# Fitting a nanobody to threonylcarbamoyl-AMP synthase

Burying a charged side chain means stripping away its water, a cost that a binder must repay with well-placed partners. This site on threonylcarbamoyl-AMP synthase from Oceanospirillales poses that problem by mixing lysines and arginines with polar loops and hydrophobic patches. All structures and binding outcomes here are computed, and none has been measured.

Target: MTWLNPEQVRAAFWQGGLLAYPTEAVWGLGCNPWDQVAVGRLLTLKQRPLHKGLILVAGQWAVLAPWLEHLSAPQHAQLTATWPGPVTWLIPRPPGMPDWITGGQSTVAMRLSAHPTIATLTSILGMPLVSTSANRSGRRAGRHEWQVRYWLGDDVDCYISGPTGGAAQPSTIRDLVTGTRLR

Starting nanobody: QVQLQESGGGLVQAGGSLRLSCAASGSTFNIYRMGWYRQAPGKEREFVATINSDGITKYADSVKGRFTISRDNAKNTVYLQMNSLKPEDTAVYYCAVLDVVDIDPDELDYYWGQGTQVTVSS

Numbering is sequential along each chain, not by an antibody scheme. Each trial changes the parent, the best design so far, at binder positions. Their partners belong to the target.

## CDR3 and its partners in CDR1

Trial 1. Is the binder improved by Asp106 to Leu, Glu107 to Gln and Leu108 to Tyr?

Prediction: It appears not; binding worsens sharply. In the parent, Asp106 forms a salt bridge with target Arg111, and Glu107 with target Lys46 and Arg48. Neutralizing both is a plausible cause, though the variant cannot be placed reliably and Tyr108 may contribute.

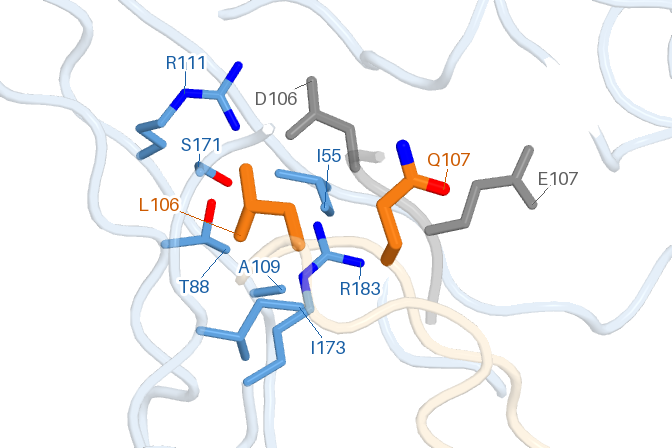
Asp106 to Leu and Glu107 to Gln, overlaid on the parent's pose near target Arg111 and Ser171, with old side chains gray, new ones orange and target residues blue. Here and below, any dashes link polar atoms that lie close in one sampled model; the text goes by what most predictions agree on, which may be fewer bonds.

Trial 2. Does a variant with Tyr32 to His, Asp104 to Leu and Tyr110 to Arg at least match the parent?

Prediction: No, it falls far short, with no dependable binding mode. Tyr32 hydrogen-bonds to target Asp175, while Tyr110 lies against target Lys52, where arginine may be repelled. Asp104 only grazes the target.

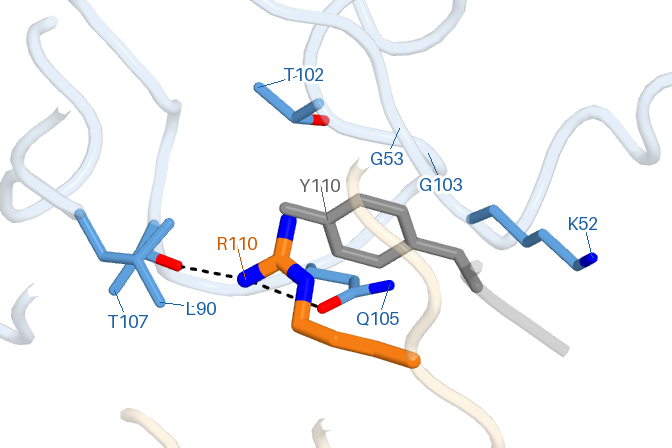
Tyr110 to Arg near target Lys52, Gly103 and Gln105.

Trial 3. How does affinity respond to Tyr32 to Gln, Ile103 to Val, Asp106 to Glu and Asp109 to Asn?

Prediction: It holds about steady, so the parent stays. Glu106 keeps the salt bridge to target Arg111, albeit near the like-charged target Glu24. Asn109 trades salt bridges for a hydrogen bond to target Lys52. Gln32 loses target Asp175, but binder Arg33 picks it up, perhaps compensating.

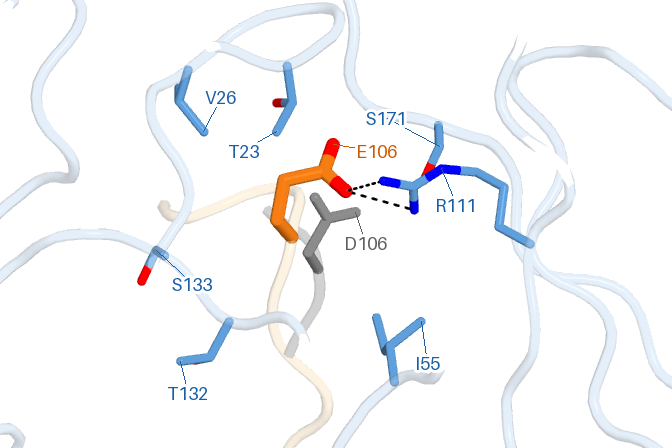
Asp106 to Glu near target Arg111 and Ser171.

Trial 4. Do Arg33 to His and Asp109 to Asn cost affinity?

Prediction: Yes, a great deal, and the pose becomes uncertain. Since Asn109 was tolerated in trial 3, suspicion falls on His33, which may be too short to reproduce arginine's hydrogen bonds to target Gln105 and Thr107.

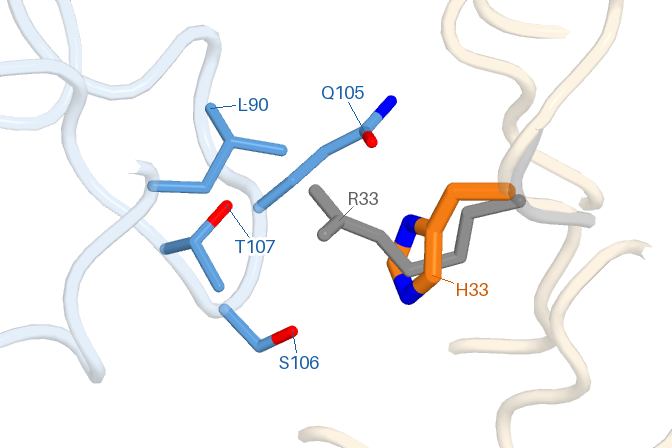
Arg33 to His, overlaid on the parent's pose near target Gln105 and Thr107.

## Along the CDR3 loop

Trial 5. Do Val100 to Ile, Ile103 to Leu, Pro105 to Tyr and Leu108 to Met improve the binder?

Prediction: It appears so, and this becomes the parent. Like proline, Tyr105 touches target Val26, but it also reaches target Thr132 and Ser133 and hydrogen-bonds to target Ser131. Flexible Met108 adds hydrophobic contact with target Leu90 and Ala109. Fuller packing probably helps, though no change is isolated.

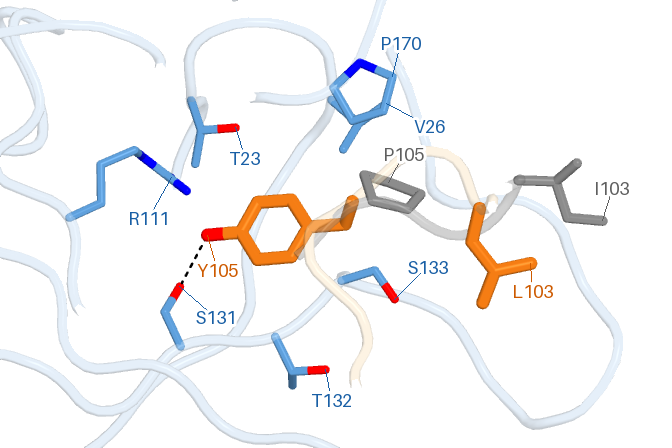
Pro105 to Tyr and Ile103 to Leu, with target Val26, Ser131 and Ser133.

Trial 6. Can Asn30 to Asp, Leu103 to Ile, Tyr110 to Lys and Tyr111 to Glu keep the binder level with the parent?

Prediction: No, it drops far below, and its placement is unclear. Tyr110 had covered target Gly53, Gly103 and Gln105. Glycine-rich surfaces suit a flat ring, so lysine may fit poorly. Ile103 merely restores the starting residue.

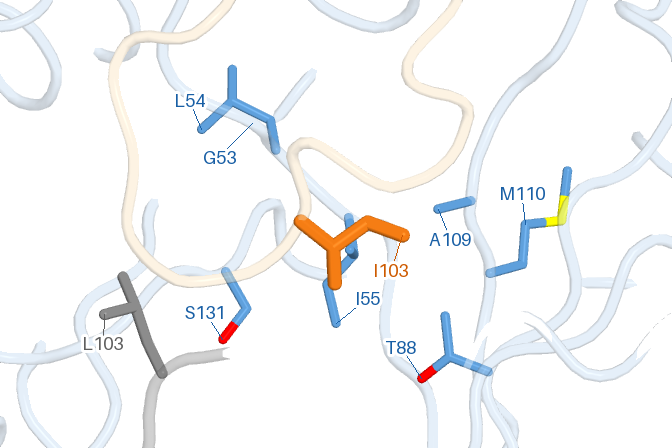
Leu103 to Ile, overlaid on the parent's pose, with target Ile55 and Ala109.

## CDR2 and the neighbouring loops

Trial 7. What happens to affinity with Ile56 to Leu and Asp104 to Ser?

Prediction: It falls. Ile56 rests against target Thr178, which the differently branched leucine only brushes. Ser104 gives up this parent's salt bridge to target Arg140. Either loss could matter.

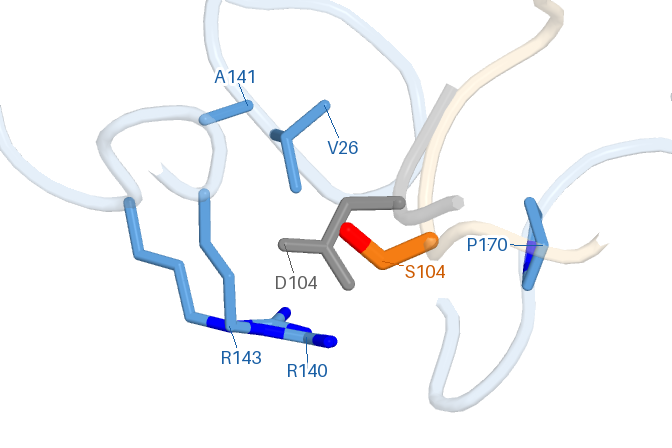
Asp104 to Ser near target Arg140 and Pro170.

Trial 8. Is affinity lost with Tyr32 to His, Asp54 to Gly and Asp104 to Glu?

Prediction: Yes, heavily, and no trustworthy pose emerges. Histidine may not reach target Asp175 and Thr178 as tyrosine does, and glycine cannot replace Asp54's side-chain hydrogen bond to target Thr180. Glu104 retains its charge but lengthens its reach.

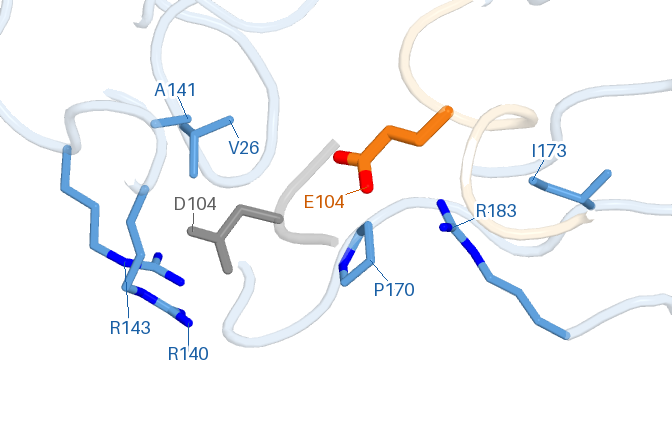
Asp104 to Glu, overlaid on the parent's pose near target Arg140 and Arg143.

Trial 9. Is the binder better for Leu103 to Asp, Met108 to Leu and Tyr110 to Arg?

Prediction: It appears not; binding is much weaker and the pose unresolved. Leu108 was workable in the starting design, and Leu103 has no lasting contact. Losing the Tyr110 ring is again a suspect, although Asp103 also adds a charge.

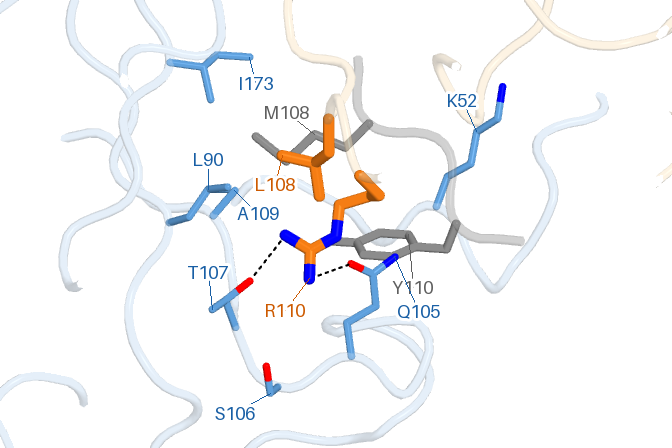
Met108 to Leu and Tyr110 to Arg near target Lys52, Leu90 and Ala109.

Trial 10. Does a variant with Asn52 to Tyr and Val101 to Ser equal the parent?

Prediction: Yes, and surpasses it, becoming the new parent. Asn52 hardly reached the target, whereas the larger tyrosine settles against target Val177 and Thr178. Ser101 makes no stable contact, so the ring is the likelier contributor. Binder Asp54 meanwhile loses its hydrogen bond to target Thr180.

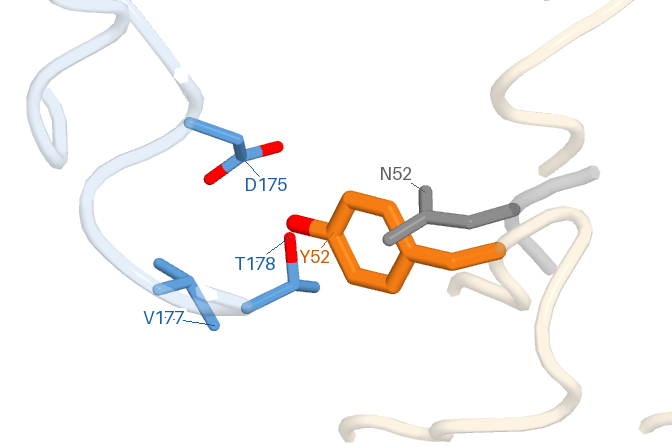
Asn52 to Tyr beside target Asp175, Val177 and Thr178.

## The aromatic contacts and the rim

Trial 11. How is affinity affected by Tyr32 to Leu, Tyr105 to Ile, Met108 to Pro and Asp109 to Thr?

Prediction: It falls steeply. Leu32 cannot hydrogen-bond to target Asp175 or Thr178, Ile105 abandons target Val26 and Pro170, Pro108 loses target Leu90, and Thr109 cannot form a salt bridge with target Lys52. These losses probably add up.

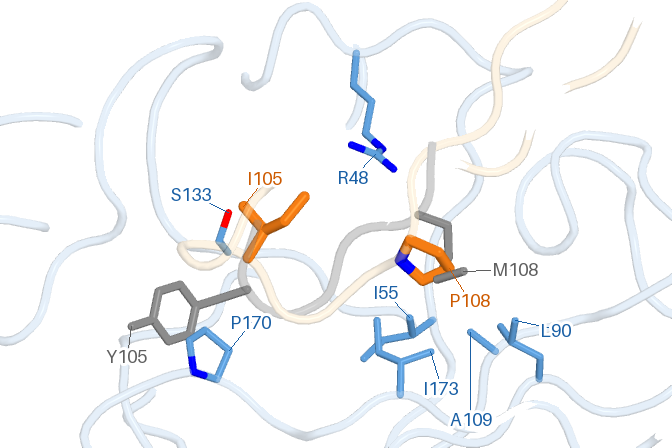
Tyr105 to Ile and Met108 to Pro near target Leu90, Ala109 and Ser133.

Trial 12. Do Asn30 to Gly, Lys58 to Glu and Asp99 to Asn weaken binding?

Prediction: Yes, greatly. Positions 30 and 99 have no persistent target contact before or after, and Glu58 slightly increases contact with target Val177. The contacts do not explain this result.

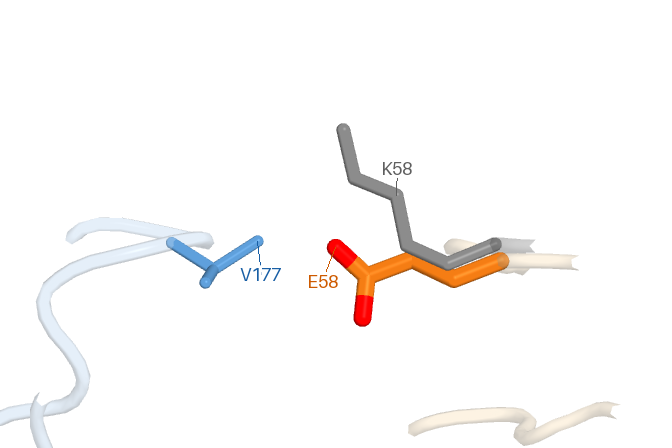
Lys58 to Glu beside target Val177.

Trial 13. Do Tyr32 to Asn, Tyr105 to Phe and Glu107 to Phe make a better binder?

Prediction: It appears not; binding deteriorates badly, leaving no credible pose. Phe107 puts an uncharged ring where glutamate paired with target Lys46 and Arg48, which is probably costly. Both tyrosines also surrender their hydrogen-bonding hydroxyls.

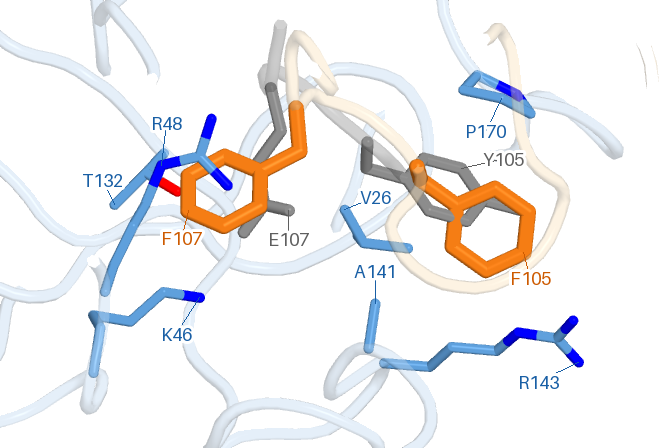
Tyr105 to Phe and Glu107 to Phe near target Val26, Lys46 and Arg48.

Trial 14. With Tyr32 to Arg, Asp54 to Val, Asp106 to Arg and Tyr111 to Leu, does the binder keep pace with the parent?

Prediction: No, it lags far behind, and its position is uncertain. Arg106 would face target Arg111, turning attraction into likely repulsion. Leu111 also lacks the hydroxyl for hydrogen-bonding to target Lys52.

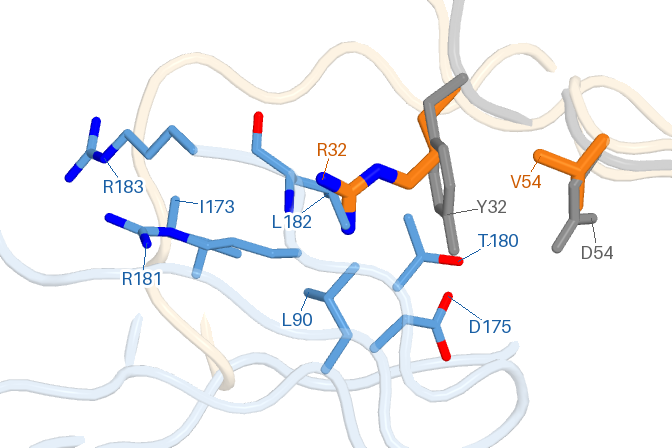
Tyr32 to Arg and Asp54 to Val, overlaid on the parent's pose near target Asp175, Thr180 and Leu182.

Trial 15. What do Phe29 to Ser, Lys58 to Glu and Asp104 to Leu do to affinity?

Prediction: It rises, and this variant becomes the parent. The changed residues make little or no contact, and position 104 even loses a backbone hydrogen bond to target Arg183. Binder Tyr105 shifts toward target Ser133 and Ala141, so the benefit may be indirect. Evidently Glu58 and Leu104, present in trials 12 and 2, are not harmful in every setting.

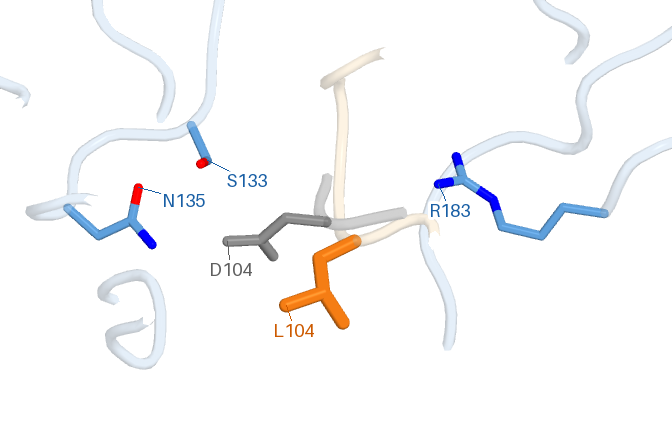
Asp104 to Leu near target Ser133, Asn135 and Arg183.

## The acidic stretch of CDR3

Trial 16. Is affinity reduced by Leu98 to Tyr, Leu103 to His and Asp106 to Glu?

Prediction: Yes, substantially. Glu106 still pairs with target Arg111, as in trial 3, and Tyr98 gains contact with target Leu90 and Leu182. But His103 has no firm contact, and binder Tyr105 loses hydrogen bonds to target Ala141 and Arg183. A rearranged loop may be responsible.

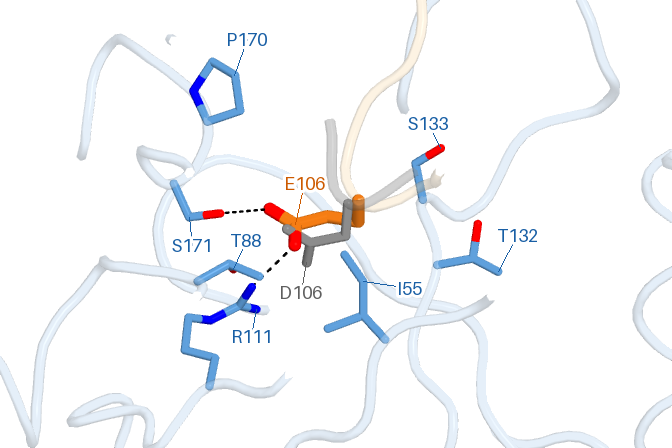
Asp106 to Glu near target Arg111, Thr132 and Ser171.

Trial 17. Is the binder improved by Arg33 to Asn, Ala96 to Val, Glu107 to Asp and Tyr110 to Asp?

Prediction: It appears not; binding suffers severely and the pose cannot be trusted. Arg33, Ala96 and Tyr110 all meet target Gln105, so its surroundings change at once. Asp107 keeps the charge but may be too short for target Lys46 and Arg48.

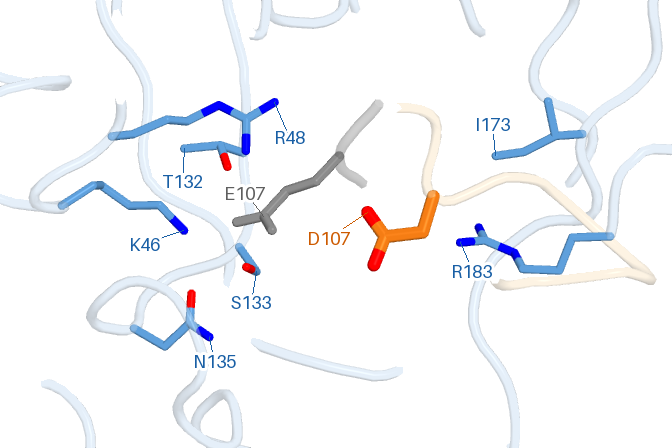
Glu107 to Asp, overlaid on the parent's pose near target Lys46 and Arg48.

## What this target wants

The best design comes from trial 15 and carries forward the changes of trials 5 and 10. It is predicted to bind far better than the start, with a confidently modelled interface.

Final nanobody: QVQLQESGGGLVQAGGSLRLSCAASGSTSNIYRMGWYRQAPGKEREFVATIYSDGITEYADSVKGRFTISRDNAKNTVYLQMNSLKPEDTAVYYCAVLDISDLLYDEMDYYWGQGTQVTVSS

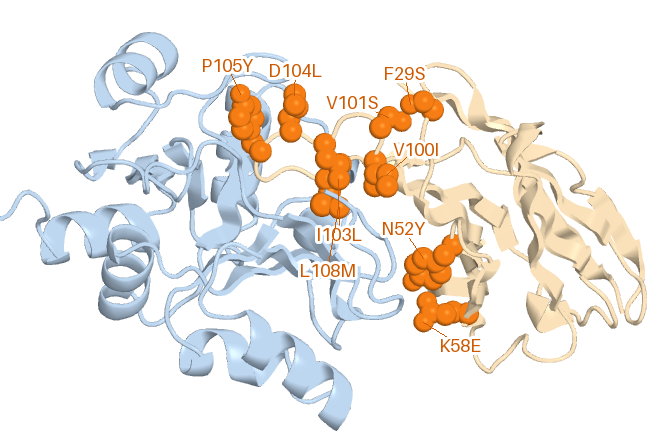
The final complex, with the target pale blue, the binder pale orange and side chains that differ from the start as orange spheres.

Because changes came in groups, individual preferences are inferences. The predictions favor acids at binder positions 106 and 107, facing target Arg111, Lys46 and Arg48. Asp109 pairs with target Lys52, though asparagine was tolerated once. Long, polar Arg33 and aromatic Tyr110, supported by framework Tyr37 and Trp112, hold the target loop around Gln105.

Around those anchors, the models favor well-fitted bulk: Tyr105 by target Val26, Met108 against target Leu90 and Ala109, and Tyr52 and Ile56 by target Thr178. Tyr32 supplies both a ring and a hydrogen bond at target Asp175, although one variant with glutamine held level.

The predictions argue against neutralizing or reversing the acids at 106 and 107, shortening Arg33, or replacing Tyr110 with a charged residue. Even positions with little target contact call for care, since changing them accompanied both a predicted gain and a large predicted loss.